Interviewer: The target is a YCII-related domain-containing protein from the Terrabacteria group: MKYLLMIYASTEEWEALSESEHARMDADYEQLLADCTASGEWLAGDPLAGPPAGRAVRVRDGRTLVTDGPYLELKEHMAGYWLVDCESMDRAVEIAARFPDARHWGVEVRPLLGPGGAADDL

The starting minibinder is: MRRRGYRDVRVRPVRLRKTGVAKFLVFYKNPEGYRSAFILPIDNDELSREMSDEELERIARAIERELNQ

Backbone model:
């Protein structure tokens, strides 16, 4: 079953972390990605540009309304995502808990509703 | 002051448990300093199986140059 892992961060807090914590976070991320690649559970993932690089778009009465910045202004913002294919929500939560971002901010796990059940194409 | 390029590029071979196929993971820091990764497409599993740390480092430096073009 496929799950979206939404990785949240605070840019201000991230910049305030020590160099040793950054190195620890990088090492934890690297090992997690290697493990999930080896198991076939990792499908995709990318970091996202910070909220100032984004645009919020709405259409009202046939008119397109565009504002700079994020849809919602939050101290913590979505800084990246992973798409995983794993056996259960419990397994997806285990993977999410290994993100270094989870100990500082958080990771939201959401199942996908589209076709592509458990693991038949990996 | 100056914008930093892509840096800290490393390459790590990983073998899929179900198929035995090797993949190369490329880890890097983007210009904003955030960690990122992608899978390098590889047609030849023999290269991934037999590569030394020195060979992986050479590949990492070559990728770093390409990212910073």
């Amino acid at each position: 079953m496929k799950y979206l892992l939404m990785i949240y961060a605070s840019t201000e807090e991230w910049e305030a972390l020590s160099e040793s914590e950054h190195a620890r976070m990088d090492a934890d991320y690297e090992q997690l990605l290697a493990d999930c690649t080896a198991s076939g559970e990792w499908l995709a993932g990318d970091p996202l540009a910070g909220p100032p690089a984004g645009r919020a778009v709405r259409v009202r009465d046939g008119r397109t309304l565009v504002t700079d910045g994020p849809y919602l202004e939050l101290k913590e913002h979505m800084a990246g995502y992973w798409l995983v294919d794993c056996e259960s929500m419990d397994r997806a939560v285990e993977i999410a808990a290994r993100f270094p971002d989870a100990r500082h901010w958080g990771v939201e796990v959401r199942p996908l509703l589209g076709p592509g059940g458990a693991a038949d194409d990996l | 002051m100056r914008r930093r390029g892509y840096r800290d590029v490393r390459v790590r071979p990983v073998r899929l448990r179900k198929t035995g196929v090797a993949k190369f993971l490329v880890f890097y820091k983007n210009p904003e300093g955030y960690r990122s990764a992608f899978i390098l497409p590889i047609d030849n599993d023999e290269l991934s199986r037999e590569m030394s740390d020195e060979e992986l480092e050479r590949i990492a430096r070559a990728i770093e140059r390409e990212l910073n073009q």

Designer: Every structure and outcome here is a computed prediction, untested by experiment.

Interviewer: Would swapping the binder's arginine 17 to lysine, lysine 29 to arginine and arginine 35 to tyrosine give me a better binder?

Designer: No, a roughly equivalent one is predicted, so the start remains the working design. Lys17 keeps the backbone hydrogen bond to target Ala38, and Arg29 the salt bridge to target Asp26. Tyr35 trades a salt bridge with target Asp101 for packing on Asp26 and a hydrogen bond to Glu30, so gains and losses may cancel.

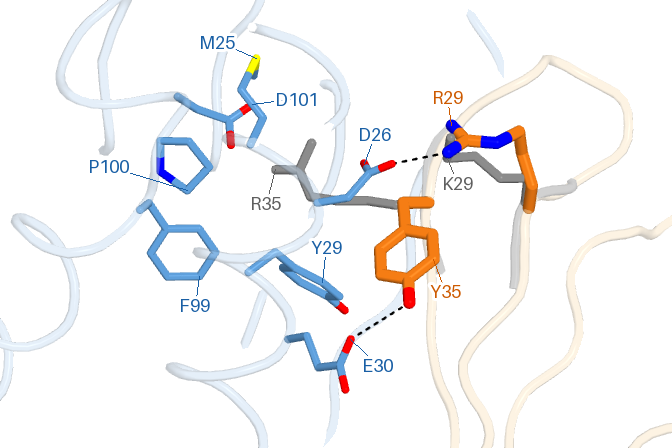
Arginine 35 to tyrosine and lysine 29 to arginine (old side chains gray, new orange), with target Asp26, Tyr29, Glu30 and Asp101 in blue. Throughout, dashed lines are the polar contacts of just the one model drawn; the text follows the consensus of the predictions, so the two can differ.

Interviewer: Is lysine 29 to arginine with asparagine 30 to leucine predicted to strengthen or weaken binding?

Designer: To strengthen it, and this becomes the working design. Arg29 still pairs with target Asp26, while Leu30 rests against target Pro47, which asparagine only grazed. A nonpolar side chain plausibly suits that proline ring, though neither swap is tested alone. Binder Arg35 also shifts its salt bridge from target Asp101 to Glu30.

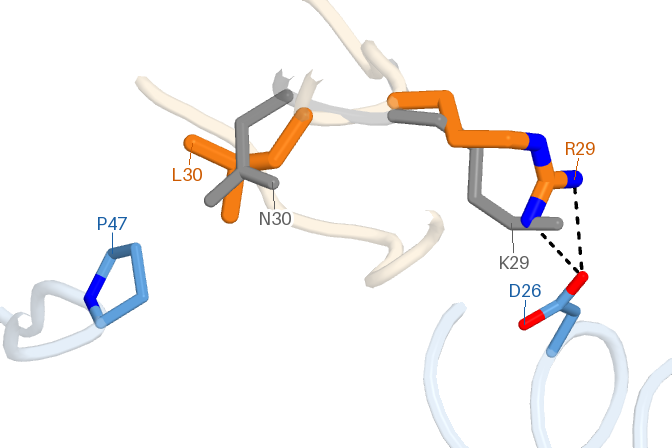
Lysine 29 to arginine and asparagine 30 to leucine, with target Asp26 and Pro47.

Interviewer: Do arginine 15 to valine, leucine 25 to phenylalanine and serine 36 to tyrosine improve binding, or are they a liability?

Designer: They're a large predicted liability. No reliable bound arrangement emerges, so the new contacts are unknown. Binder Leu25 had fitted against target Leu33, Ala34 and Thr37, and Ser36 against target Pro47. Bulky rings might crowd those places.

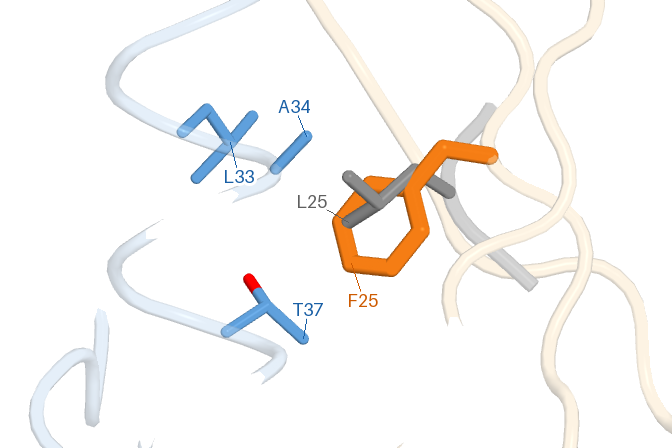
Leucine 25 to phenylalanine, with target Leu33, Ala34 and Thr37.

Interviewer: Would ordering valine 14 to arginine with arginine 17 to glutamine get me a better binder?

Designer: No, a far worse one is predicted, and it cannot be placed confidently on the target. Binder Val14 had covered target Ala34, Thr37 and Ala38. A long, charged arginine probably suits that small, mostly nonpolar patch poorly, but the glutamine could contribute too.

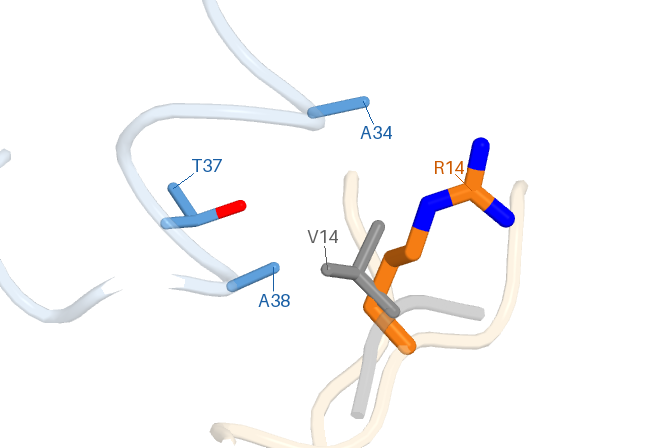
Valine 14 to arginine, with target Ala34, Thr37 and Ala38.

Interviewer: Should leucine 30 to asparagine with serine 36 to phenylalanine strengthen or weaken binding?

Designer: It's predicted to weaken it. Going back to asparagine removes the leucine's packing on target Pro47. Binder Phe36 touches that proline, as serine did, but its extra bulk apparently doesn't compensate.

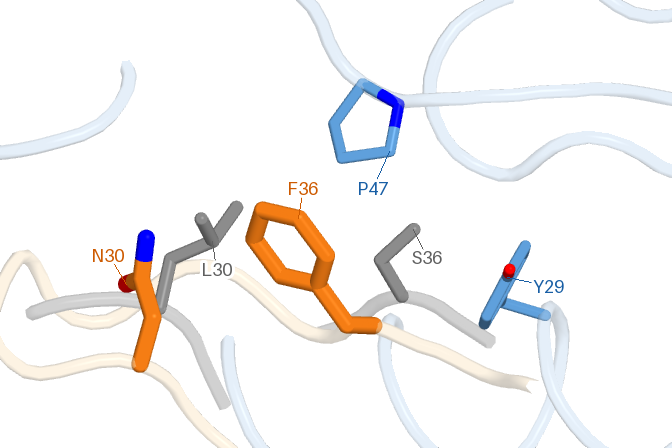
Serine 36 to phenylalanine and leucine 30 to asparagine, with target Tyr29 and Pro47.

Interviewer: Are arginine 17 to serine, phenylalanine 27 to valine and glutamate 32 to phenylalanine an improvement or a liability?

Designer: A severe liability, as modelled. Binder Phe27 spanned target Tyr29, Glu30 and Leu33, whereas valine reaches only Glu30. That lost coverage is the likeliest cause, since Ser17 retains the backbone bond to target Ala38 and position 32 only skims target Trp14 either way.

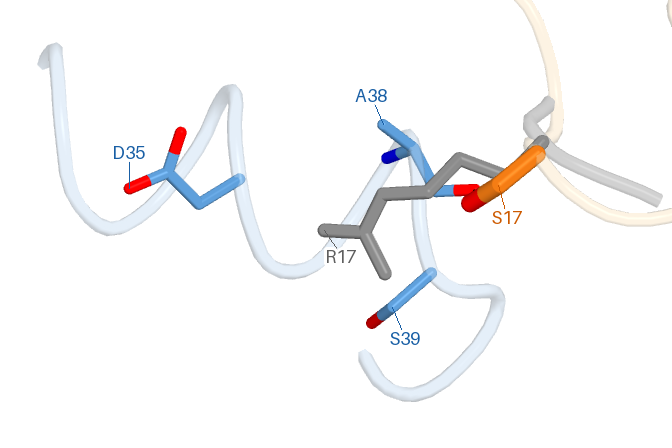
Arginine 17 to serine, with target Asp35, Ala38 and Ser39.

Interviewer: Would I get a better binder from arginine 15 to aspartate, arginine 17 to isoleucine and arginine 29 to tyrosine?

Designer: No, the prediction is much worse, with no trustworthy placement to inspect. Tyrosine cannot reproduce Arg29's salt bridge to target Asp26. Each swap also removes positive charge from a binder facing an acidic helix, which may matter.

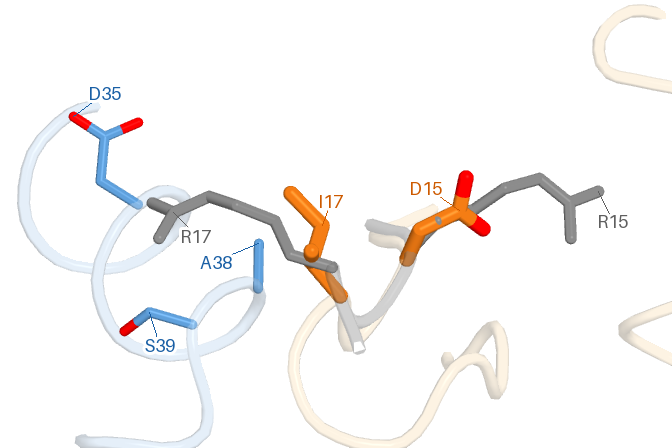
Arginine 17 to isoleucine and arginine 15 to aspartate, with target Asp35, Ala38 and Ser39.

Interviewer: Is leucine 16 to asparagine with tyrosine 28 to arginine expected to strengthen or weaken binding?

Designer: It's expected to strengthen it, so both join the working design. Asn16, like the leucine, only brushes target Thr37, Ala38 and Gly40. Arg28 has no lasting contact, where tyrosine grazed target Asp46 and Pro47. Binder Arg35 regains packing on target Tyr29, but the contacts don't really explain the gain.

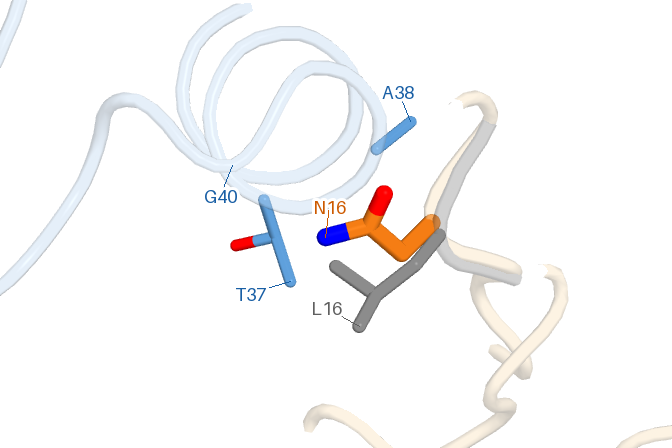
Leucine 16 to asparagine, with target Thr37, Ala38 and Gly40.

Interviewer: Does glutamate 32 to glutamine with isoleucine 39 to lysine help, or is it a liability?

Designer: It's a predicted liability. Gln32 stays peripheral and Lys39 still lies against target Trp42, while binder Lys23 loses its packing on target Thr37. Lysine may match the tryptophan less well than isoleucine does, but this step doesn't separate the swaps.

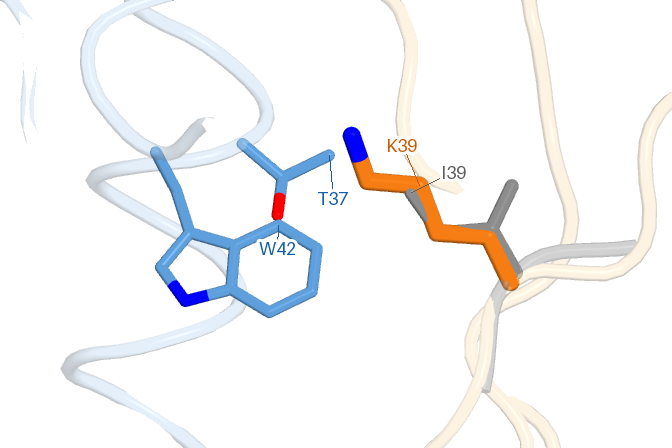
Isoleucine 39 to lysine, with target Thr37 and Trp42.

Interviewer: Would arginine 17 to threonine, lysine 23 to valine and alanine 37 to glycine make a better binder?

Designer: Yes, a better one is predicted, and all three enter the working design. In its loop, Thr17 keeps arginine's contacts with target Ala38 and adds a hydrogen bond to that residue's backbone. Gly37 gains a backbone hydrogen bond to target Tyr29, perhaps because losing the methyl lets the third strand approach. These gains may outweigh Val23's reduced contact with target Thr37.

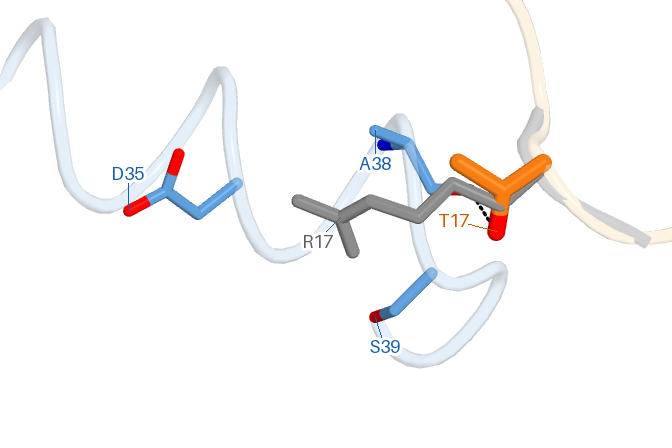
Arginine 17 to threonine, with target Asp35, Ala38 and Ser39.

Interviewer: Do arginine 10 to lysine, isoleucine 39 to arginine and glutamine 69 to alanine strengthen or weaken predicted binding?

Designer: Neither; predicted binding stays about the same, so they aren't kept. Lys10 preserves the salt bridge to target Glu30. Arg39 still packs against target Trp42 and adds hydrogen bonds to the backbone there and at Leu43, without evident benefit. Binder position 69 stays off the interface.

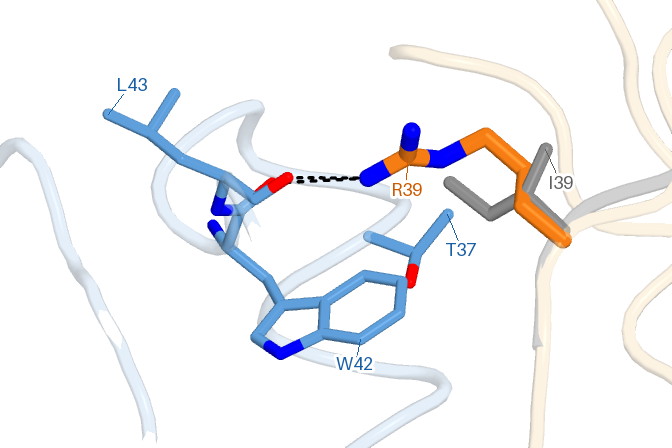
Isoleucine 39 to arginine, with target Thr37, Trp42 and Leu43.

Interviewer: Is arginine 10 to glutamate with arginine 29 to glutamine an improvement or a liability?

Designer: A major liability in the prediction. Glu10 puts a negative charge beside target Glu30, its former salt-bridge partner, and Gln29 lets go of target Asp26. Lysine and arginine each form the bridge at both binder positions, suggesting that positive charge is what counts.

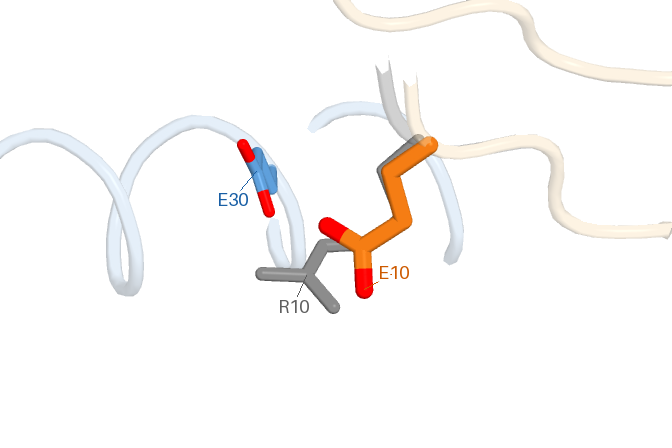
Arginine 10 to glutamate, with target Glu30.

Interviewer: Would ordering phenylalanine 27 to methionine with tyrosine 34 to aspartate give me something better?

Designer: No, a far worse binder is predicted. Met27 touches target Glu30 but loses Tyr29 and Leu33, and Asp34 leaves target Trp14 for Pro47. Binder Gly37's hydrogen bond goes too. The aromatic rings probably supply broad packing surfaces that these replacements can't.

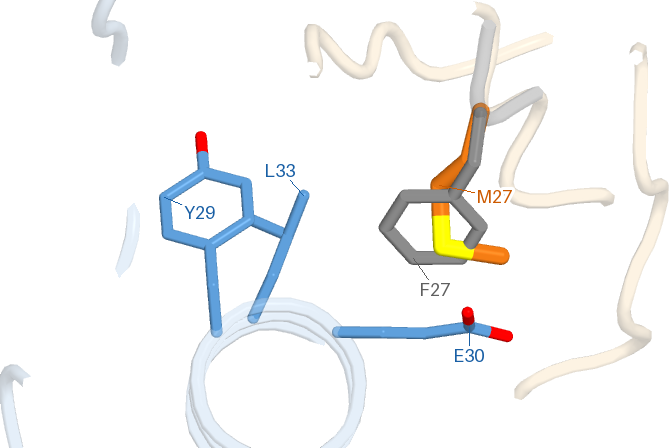
Phenylalanine 27 to methionine, with target Tyr29, Glu30 and Leu33.

Interviewer: Should isoleucine 39 to arginine with glutamate 46 to alanine strengthen or weaken binding?

Designer: Neither; computed binding is about level, and the working design stands. Position 46, in the binder's helix, has no stable target contact before or after. Arg39 maintains packing on target Trp42 and bonds to the Leu43 backbone. The cost of pulling a charged group from water may offset that bond.

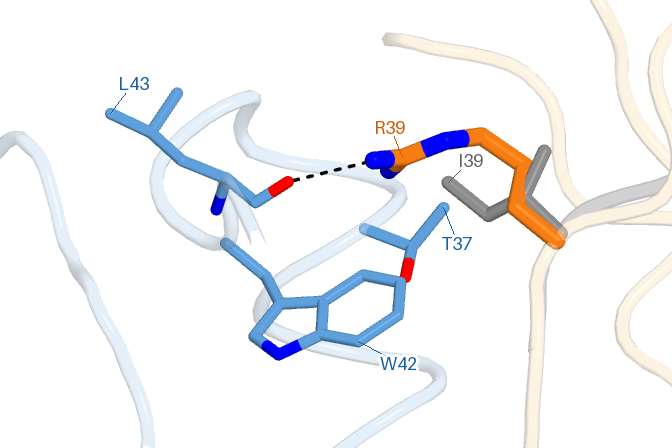
Isoleucine 39 to arginine, beside target Thr37, Trp42 and Leu43.

Interviewer: Do leucine 25 to threonine, glycine 33 to valine and arginine 35 to leucine improve binding or harm it?

Designer: They're predicted to harm it greatly. Thr25 no longer reaches target Ala34. Leu35 keeps target Tyr29 but gives up Asp26 and the Glu30 salt bridge. Val33 makes only glancing contacts, and binder Gly37 loses its hydrogen bond. Both thinner packing and lost polar pairing could contribute.

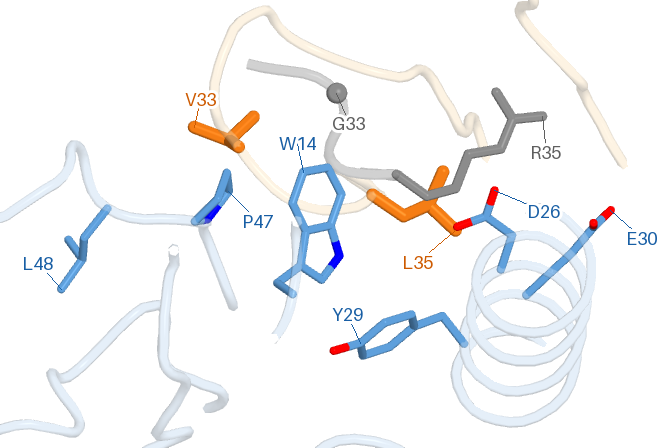
Arginine 35 to leucine and glycine 33 to valine, with target Trp14, Asp26, Tyr29, Glu30 and Pro47.

Interviewer: Is tyrosine 34 to arginine with serine 36 to phenylalanine predicted to strengthen or weaken binding?

Designer: To weaken it. Arg34 still meets target Trp14 and adds a salt bridge to Asp101, while Phe36 stays on target Pro47, so the contacts offer no clear reason. Phe36 also featured in an earlier losing step, which makes it a suspect, though it isn't isolated.

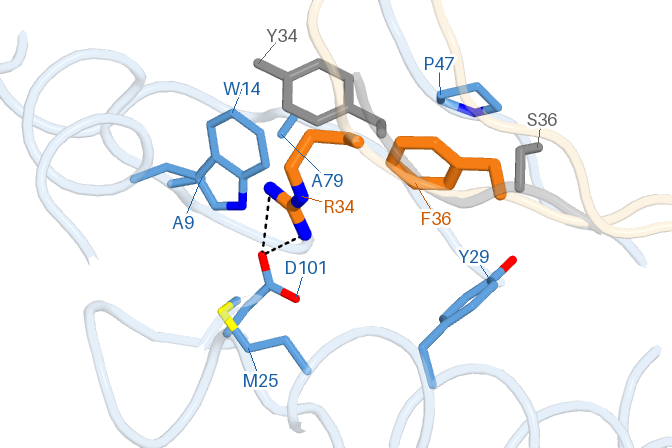
Tyrosine 34 to arginine and serine 36 to phenylalanine, with target Trp14, Pro47 and Asp101.

Interviewer: Would asparagine 16 to alanine with lysine 18 to asparagine give me a better binder?

Designer: No, a much worse one is expected. Both original residues only skirt the target, around Thr37 to Gly40. Yet binder Thr17 loses its packing on target Ala38, and Gly37 its bond to target Tyr29. The effect may be indirect, through the shape of the binder's loop.

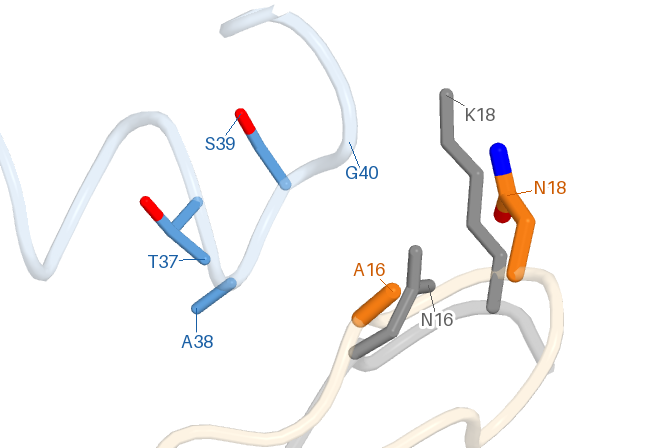
Asparagine 16 to alanine and lysine 18 to asparagine, with target Thr37, Ala38, Ser39 and Gly40.

Interviewer: Does leucine 25 to threonine with phenylalanine 27 to tyrosine improve binding, or is it a liability?

Designer: It's a large predicted liability. Thr25 again misses target Ala34, and Tyr27 hydrogen-bonds to target Asp26 but leaves Leu33. Binder Tyr34 also comes off target Trp14, and Arg35 loses its bridge to target Glu30. Added hydroxyls seem a poor exchange for nonpolar packing here.

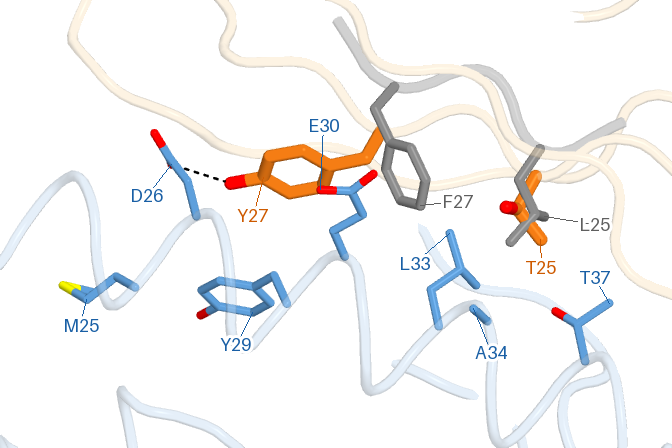
Phenylalanine 27 to tyrosine and leucine 25 to threonine, with target Asp26, Tyr29, Glu30, Leu33, Ala34 and Thr37.

Interviewer: Which design comes out best overall?

Designer: The working design from the tenth step, predicted to be far better than the start, with a confidently modelled interface. It carries Asn16, Thr17, Val23, Arg28, Arg29, Leu30 and Gly37 as its changes: MRRRGYRDVRVRPVRNTKTGVAVFLVFRRLPEGYRSGFILPIDNDELSREMSDEELERIARAIERELNQ

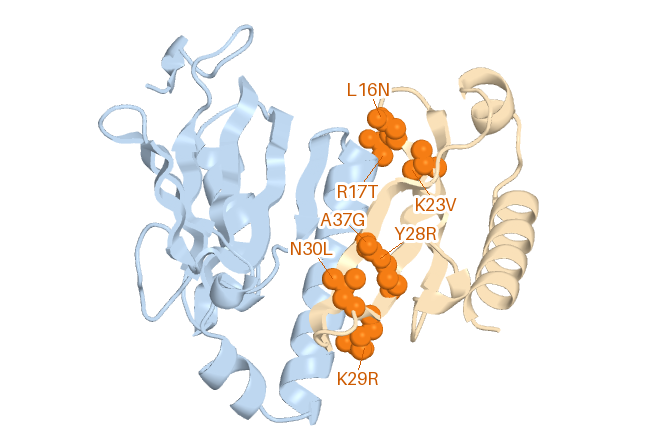
The final complex, with the target pale blue, the binder pale orange and side chains differing from the start as orange spheres.

Interviewer: What does this target want from a binder?

Designer: The predictions favor a sheet with a nonpolar centre laid against the target helix that carries Tyr29, Leu33, Ala34, Thr37 and Ala38. Binder Val14, Leu25 and Phe27 supply that centre, and every step altering one of them fares far worse, though always alongside other swaps. Next to it, they favor positive side chains at binder positions 10 and 29, facing target Glu30 and Asp26. Binder Arg35 also pairs with that glutamate, although tyrosine there appears tolerated in the starting design.

Around the edges, the favored binder has Tyr34 on target Trp14, Leu30 and a small Ser36 on target Pro47, and isoleucine or arginine at 39 on target Trp42. Binder Thr17 and Gly37 provide hydrogen bonds to target Ala38 and Tyr29, and binder Asn16 seems worth keeping despite its faint contact.

The predictions argue against shrinking the central side chains or making them polar, placing a negative charge beside target Glu30, and putting a large ring at binder position 36. They also warn against counting on an extra hydrogen bond or salt bridge, since several variants gain one with no improvement in predicted binding.